Side-chain replacements in a nanobody against ribosomal protein L18

The target is 50S ribosomal protein L18 from Mesangiospermae, possibly a single domain of it: MVIPPPVRAPRVTQFLKPYVLKMHFTNQYVNAQVTHSPTATVASAASSQEKALRSTMENTRDVAAAAKIGKILGERLLLKDIPAVTVFLNRNQKYHGKVKAVIDSLREVGIKII

The starting nanobody, numbered sequentially along its chain, is: QVQLQESGGGLVQAGGSLRLSCAASGRIGDRMTLAWFRQTPGKEREFVAAINIQIDSDLYADSVKGRLTISRGNAKNTVSLQMNVLKPDDTAVYYCAAIFFEDDRIEVYWGQGTQVTVSS

This is the structural model for those sequences.
Amino acid sequence: MVIPPPVRAPRVTQFLKPYVLKMHFTNQYVNAQVTHSPTATVASAASSQEKALRSTMENTRDVAAAAKIGKILGERLLLKDIPAVTVFLNRNQKYHGKVKAVIDSLREVGIKII
Amino acid sequence: QVQLQESGGGLVQAGGSLRLSCAASGRIGDRMTLAWFRQTPGKEREFVAAINIQIDSDLYADSVKGRLTISRGNAKNTVSLQMNVLKPDDTAVYYCAAIFFEDDRIEVYWGQGTQVTVSS
Repeated sequence: MVIPPPVRAPRVTQFLKPYVLKMHFTNQYVNAQVTHSPTATVASAASSQEKALRSTMENTRDVAAAAKIGKILGERLLLKDIPAVTVFLNRNQKYHGKVKAVIDSLREVGIKII
Repeated sequence: QVQLQESGGGLVQAGGSLRLSCAASGRIGDRMTLAWFRQTPGKEREFVAAINIQIDSDLYADSVKGRLTISRGNAKNTVSLQMNVLKPDDTAVYYCAAIFFEDDRIEVYWGQGTQVTVSS
């Protein structure tokens, strides 16, 4: 019965930033990246595989590593003037453990998460 | 498809409270954000509040911060907007929206809207 009002994609994205957090955890490493959704390009990323970061970590795959990667990614995002990201967790990800560590560390750095 | 049903609108005096509810049905996944928008005649629809249930995160427009609270409802796939200390400027049609990110695209489904009228 009710006809949905017309809403253009730009108005919806006024509060949902076009940057989407993606996280990948392997048996050895923590990887997090932020993509610019409209262009399908990587805006920033951080990984415990990075040589400079790996040498500063005792463990590259645990919750502490995930927290550090989240902090580093957040700092990199702020340097690029990206103050907010949107999170859509995959089917196999839940908000606990390493996933939570990355997201919470982004928040602590000052990145707005929605 | 996702279908949204709003309820709880009505007439209230300034300073009063209302609780809006939005029930979602259909292909409900963990990968969505639920939001409230509002629209007055002759103006563009504006953001009010959003909640990401996967990560227990919420966001508010500056104009409503501290007065309106978005939360997960008691019923499955329901969100609520508790509206306190209402002002005449809050008069609008309030729409629930489900926002998905799929295949690098943002898709939005809208409810029919519920009228909130705040009298002086």

All structures and effects of sequence changes described here are computational predictions, not measurements.

1. Replacing binder isoleucine 55 with lysine and aspartate 104 with tryptophan is predicted to weaken binding greatly. Originally, Ile55 lies against target Val87, Leu89, Tyr95 and Ile113, and Asp104 forms a salt bridge with target Lys22. The design cannot be placed reliably, but burying a charge and removing the bridge are both plausible costs. The starting sequence remains the reference, the best design so far, on which each new one is built.

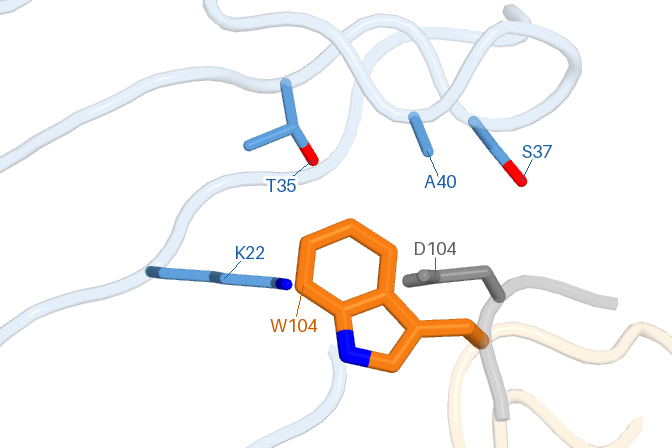
Aspartate 104 to tryptophan, overlaid on the reference pose, with the old side chain gray, the new one orange, and target Lys22, Thr35, Ser37 and Ala40 blue. The close-ups each come from a single predicted structure, whose polar contacts are dashed; only those that persist from model to model count as bonds in the text.

2. Changing binder arginine 31 to glutamine and serine 57 to lysine sharply weakens predicted binding. In the reference, Arg31 touches target Leu89 and Ser57 hydrogen-bonds to the backbone of target Ile113. Lysine may fit poorly in place of serine, although no dependable structure shows this.

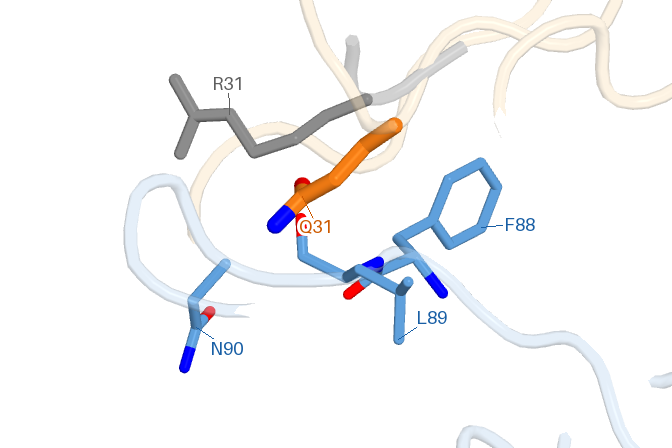
Arginine 31 to glutamine, overlaid on the reference pose near target Phe88, Leu89 and Asn90.

3. With binder phenylalanine 100 changed to valine and aspartate 104 to tyrosine, predicted binding is essentially unchanged. Neither residue at 100 holds a steady contact, and Tyr104 gives up the bridge to target Lys22. That bridge seems dispensable, though a new one between binder Glu44 and target Arg11 may compensate.

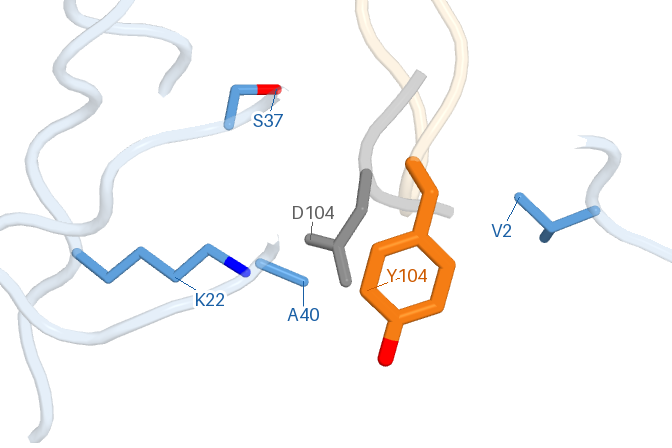
Aspartate 104 to tyrosine, with target Val2, Lys22, Ser37 and Ala40.

4. The binder replacements serine 57 to alanine and phenylalanine 101 to tyrosine leave modelled binding about level. Ala57 trades the hydrogen bond to target Ile113 for contact with Ile114, while Tyr101 keeps target Phe88 but loses Val20. Both appear tolerated, but the reference is unchanged.

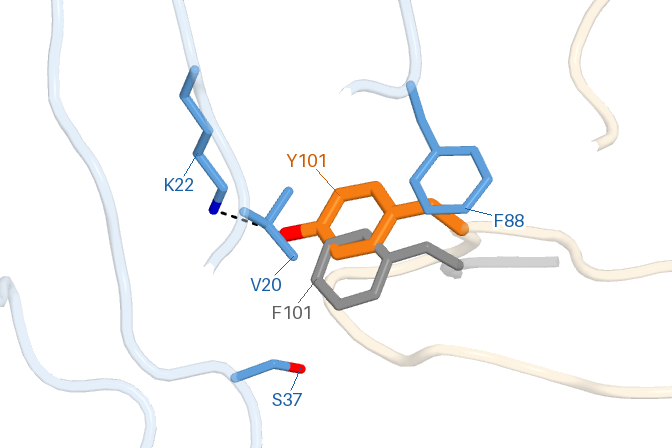
Phenylalanine 101 to tyrosine, with target Val20, Lys22, Ser37 and Phe88.

5. Converting binder alanine 50 to asparagine and leucine 59 to proline is predicted to weaken binding severely. Ala50 originally meets target Phe15, and Leu59 rests on target Lys112 and Ile114. The new arrangement is uncertain; a polar amide may suit the phenyl ring poorly, and proline may distort the binder's strand.

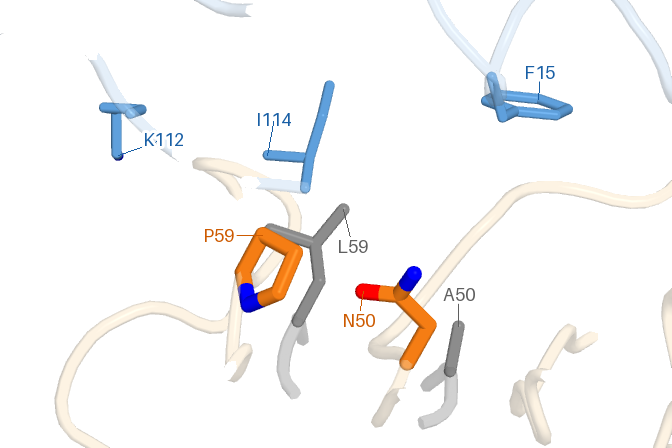
Alanine 50 to asparagine and leucine 59 to proline, with target Phe15, Lys112 and Ile114.

6. Changing binder isoleucine 99 to leucine and phenylalanine 101 to tyrosine is predicted to strengthen binding. Residue 99 narrows its contacts from target Val12, Phe15 and Leu16 to Leu16 alone, while Tyr101 adds target Lys22 to Val20 and Phe88. Binder Arg31 and Ile106 also reach Phe88, and Arg31 hydrogen-bonds to target Asn90. Better enclosure of Phe88 may explain the gain, which cannot be assigned to either replacement alone. This design becomes the reference.

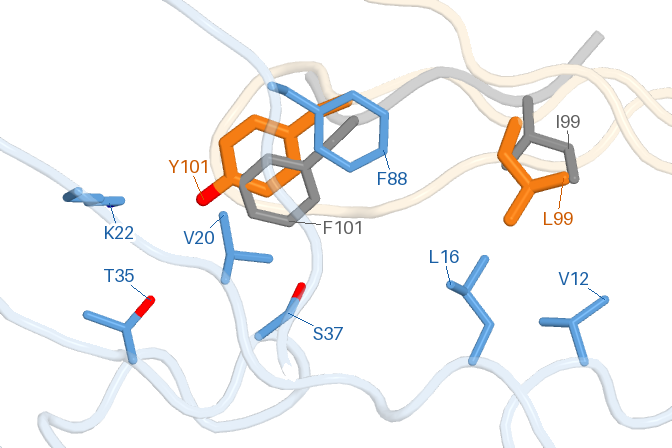
Isoleucine 99 to leucine and phenylalanine 101 to tyrosine, with target Leu16, Val20, Lys22 and Phe88.

7. When binder asparagine 52 goes to leucine and tyrosine 101 to aspartate, predicted binding falls steeply. No trustworthy pose emerges. Leucine cannot reproduce the side-chain hydrogen bond from Asn52 to the backbone of target Val87, and aspartate would put a charge where a ring covered target Val20 and Phe88.

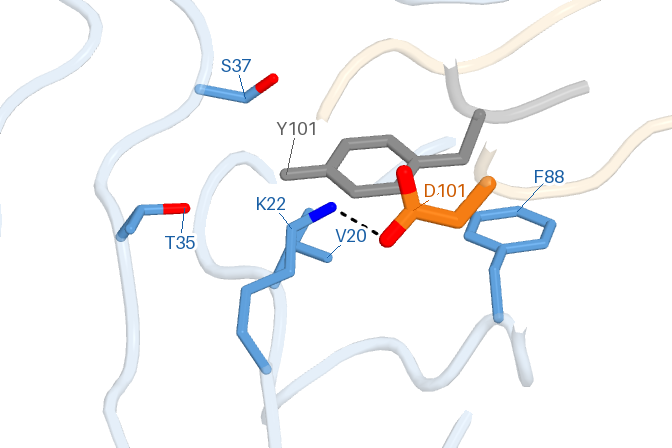
Tyrosine 101 to aspartate, with target Val20, Lys22 and Phe88.

8. Taking binder threonine 33 to isoleucine and asparagine 52 to tyrosine weakens predicted binding. Ile33 leans on target Phe88, which threonine only grazed. Residue 52 leaves target Val87 and Ile114 and hydrogen-bonds to the Leu89 backbone instead. The binder shifts, perhaps to accommodate the ring, bringing its Arg31 near the like charge of target Arg91.

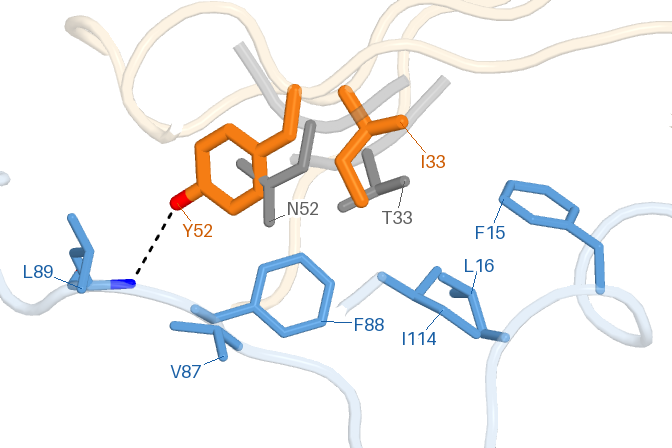
Threonine 33 to isoleucine and asparagine 52 to tyrosine, with target Val87, Phe88, Leu89 and Ile114.

9. Changing binder asparagine 52 to aspartate and isoleucine 55 to proline is expected to weaken binding greatly. The complex cannot be modelled confidently, but both replacements remove hydrogen-bond donors. Aspartate lacks the amide that bonds to the backbone of target Val87. Proline lacks a backbone NH and may disturb both the bond to target Arg107 and the packing against Val87, Leu89 and Tyr95.

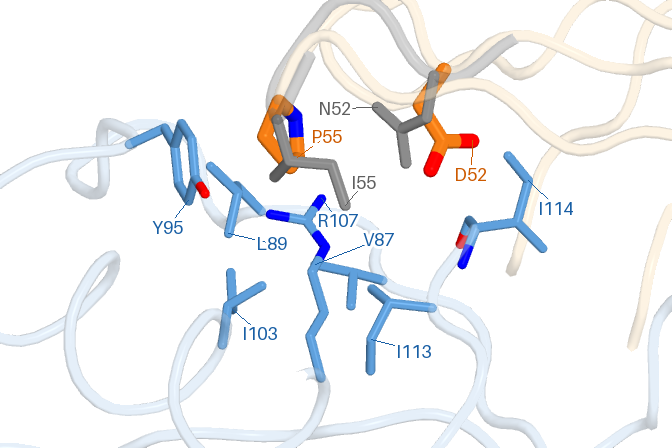
Asparagine 52 to aspartate and isoleucine 55 to proline, overlaid on the reference pose near target Val87, Tyr95 and Arg107.

10. The binder replacements aspartate 30 to glutamate and glutamine 54 to isoleucine are predicted to weaken binding. Residue 30, formerly just brushing target Arg91, now meets Lys94. Ile54 contacts target Tyr95 but forfeits glutamine's hydrogen bond to the Leu89 backbone, and binder Arg31 loses target Phe88 and Asn90. The added packing apparently does not repay these losses.

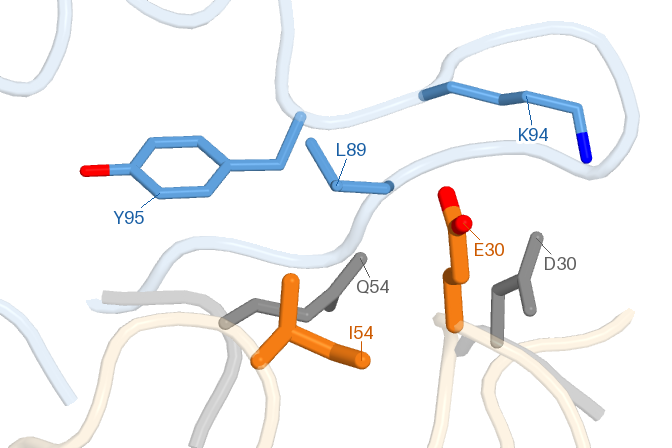
Aspartate 30 to glutamate and glutamine 54 to isoleucine, with the reference overlaid on the new pose near target Leu89, Lys94 and Tyr95.

11. Converting binder arginine 31 to glycine and phenylalanine 100 to leucine makes little difference to predicted binding. Glycine gives up arginine's packing against target Phe88 and its bond to Asn90, while residue 100 stays marginal. Those arginine contacts therefore seem inessential. Neither replacement is kept.

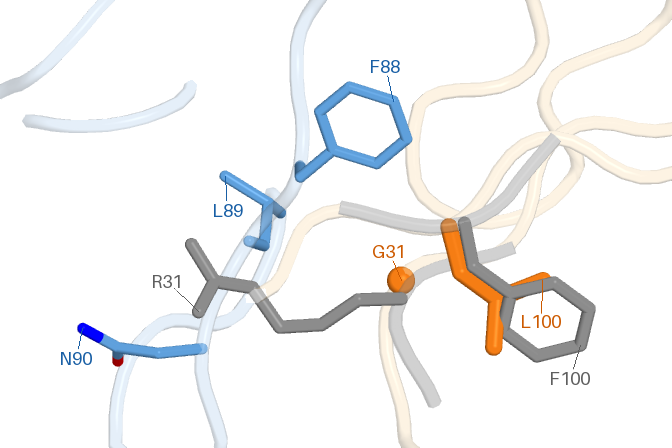
Arginine 31 to glycine and phenylalanine 100 to leucine, with target Phe88, Leu89 and Asn90.

12. With binder glutamine 54 changed to valine and leucine 59 to tyrosine, modelled binding weakens. Tyr59 preserves contact with target Ile114, but Val54 scarcely reaches target Leu89 and loses the hydrogen bond to its backbone. As in design 10, this suggests that the glutamine amide matters, although neither design isolates it.

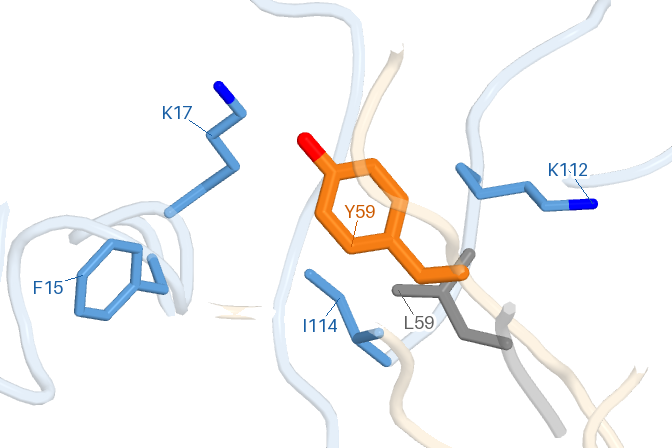
Leucine 59 to tyrosine, with target Phe15, Lys17, Lys112 and Ile114.

13. Taking binder methionine 32 to alanine and serine 57 to isoleucine strengthens predicted binding. Residue 32 only skims target Phe88 before and after. Ile57 exchanges serine's hydrogen bond for packing against target Tyr95, Arg107 and Ile113, plausibly burying more nonpolar surface. The pose shifts: binder Asn52 gains a bond to the backbone of target Ile114, while binder Ile55 loses its bond to Arg107. Both replacements enter the reference.

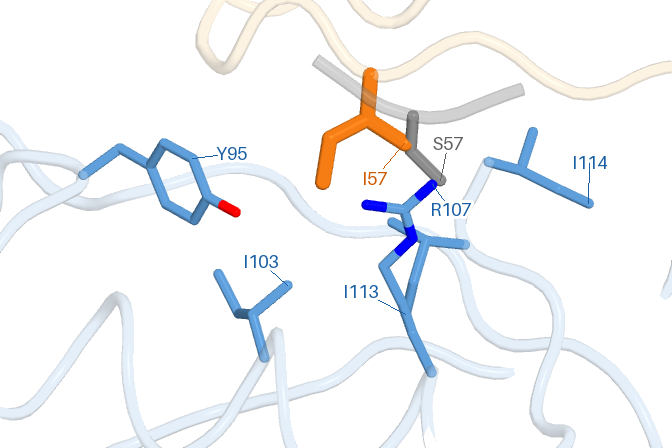
Serine 57 to isoleucine, with target Tyr95, Arg107 and Ile113.

14. Changing binder threonine 33 to alanine and isoleucine 106 to leucine is predicted to weaken binding severely. In the reference, Thr33 touches target Ile114, and Ile106 fits against target Pro18, Val20 and Thr86. Both replacements remove branching near the backbone, but without a reliable pose the size of the loss is unexplained.

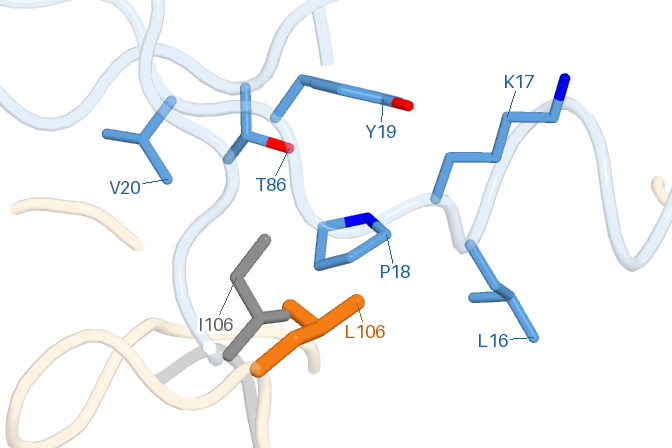
Isoleucine 106 to leucine, overlaid on the reference pose near target Pro18, Val20 and Thr86.

15. When binder isoleucine 57 goes to proline and isoleucine 106 to asparagine, computed binding is far weaker. Pro57 retains target Arg107 but loses Tyr95 and Ile113, and polar Asn106 merely grazes target Pro18, Val20 and Thr86. Reduced hydrophobic packing at either site, or both, is a likely cause.

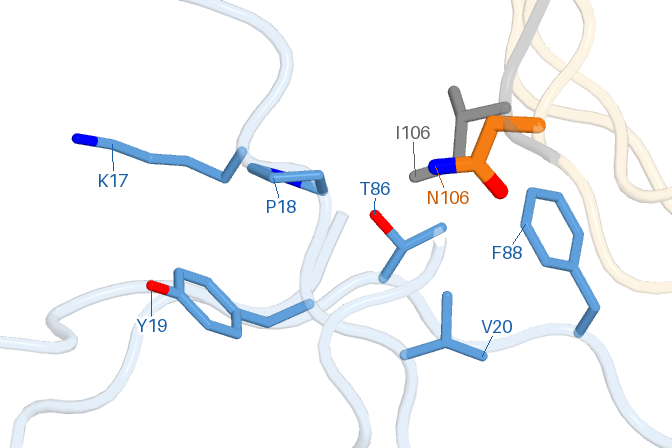
Isoleucine 106 to asparagine, with target Pro18, Val20, Thr86 and Phe88.

16. The binder replacements arginine 31 to isoleucine and isoleucine 57 to serine weaken predicted binding. In a shifted pose, residue 31 loses target Phe88 and its bond to the Leu89 backbone. Ser57 recovers its bond to target Ile113 at the expense of isoleucine's packing. Since glycine was tolerated at 31, position 57 may be responsible, though the two effects are not separated.

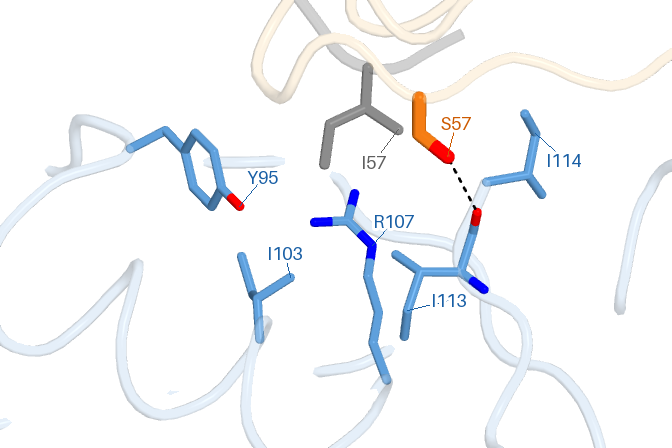
Isoleucine 57 to serine, with target Tyr95, Arg107 and Ile113.

17. Converting binder threonine 33 to phenylalanine and aspartate 104 to histidine is predicted to weaken binding greatly. Phe33 adds target Leu16, Thr86 and Phe88 to its contact with Ile114, while His104 loses a backbone hydrogen bond to target Ser37. The binder moves, separating its Phe37, Leu59 and Ile106 from target Leu16, Lys112 and Val20, respectively. The new ring may be acting as a wedge.

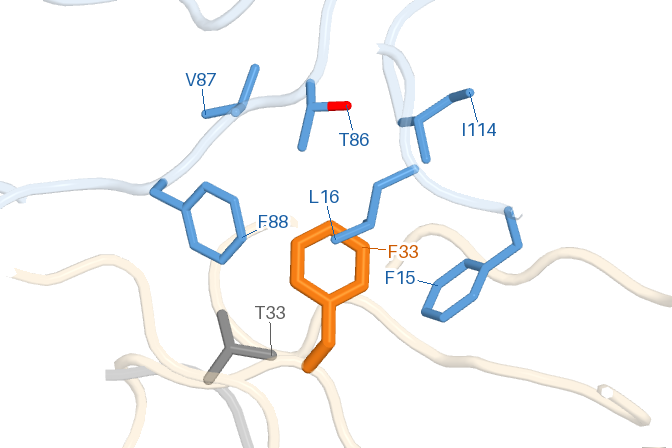
Threonine 33 to phenylalanine, with target Leu16, Thr86, Phe88 and Ile114.

Design 13 is the best overall, combining methionine 32 to alanine, serine 57 to isoleucine, isoleucine 99 to leucine and phenylalanine 101 to tyrosine. It is predicted to bind far more strongly than the starting nanobody, with moderate confidence in the modelled interface.

Its sequence is: QVQLQESGGGLVQAGGSLRLSCAASGRIGDRATLAWFRQTPGKEREFVAAINIQIDIDLYADSVKGRLTISRGNAKNTVSLQMNVLKPDDTAVYYCAALFYEDDRIEVYWGQGTQVTVSS

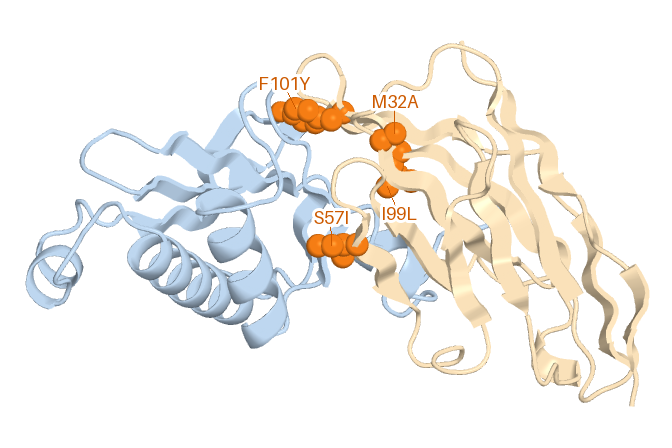
The final complex, with the target pale blue, the binder pale orange and the replaced side chains as orange spheres.

The predictions favor a binder that covers this target's nonpolar patches while hydrogen-bonding to its exposed backbone, although paired replacements leave individual preferences tentative. In the binder's CDR2 loop, they favor isoleucines at 55 and 57 around target Tyr95, the Asn52 amide for the backbone of target Val87 and Ile114, and the Gln54 amide for that of target Leu89. In CDR3, they favor Leu99 against target Leu16, an aromatic residue at 101 over target Val20 and Phe88, and Ile106 against target Pro18, Val20 and Thr86. Binder Phe37, Phe47 and Leu59 extend the packing, and threonine appears well sized at 33, whereas positions 31, 100 and 104 tolerate some variation. The predictions argue against charge at binder positions 55, 57 or 101, proline at 55, 57 or 59, loss of the amides at 52 and 54, and added bulk that displaces established contacts.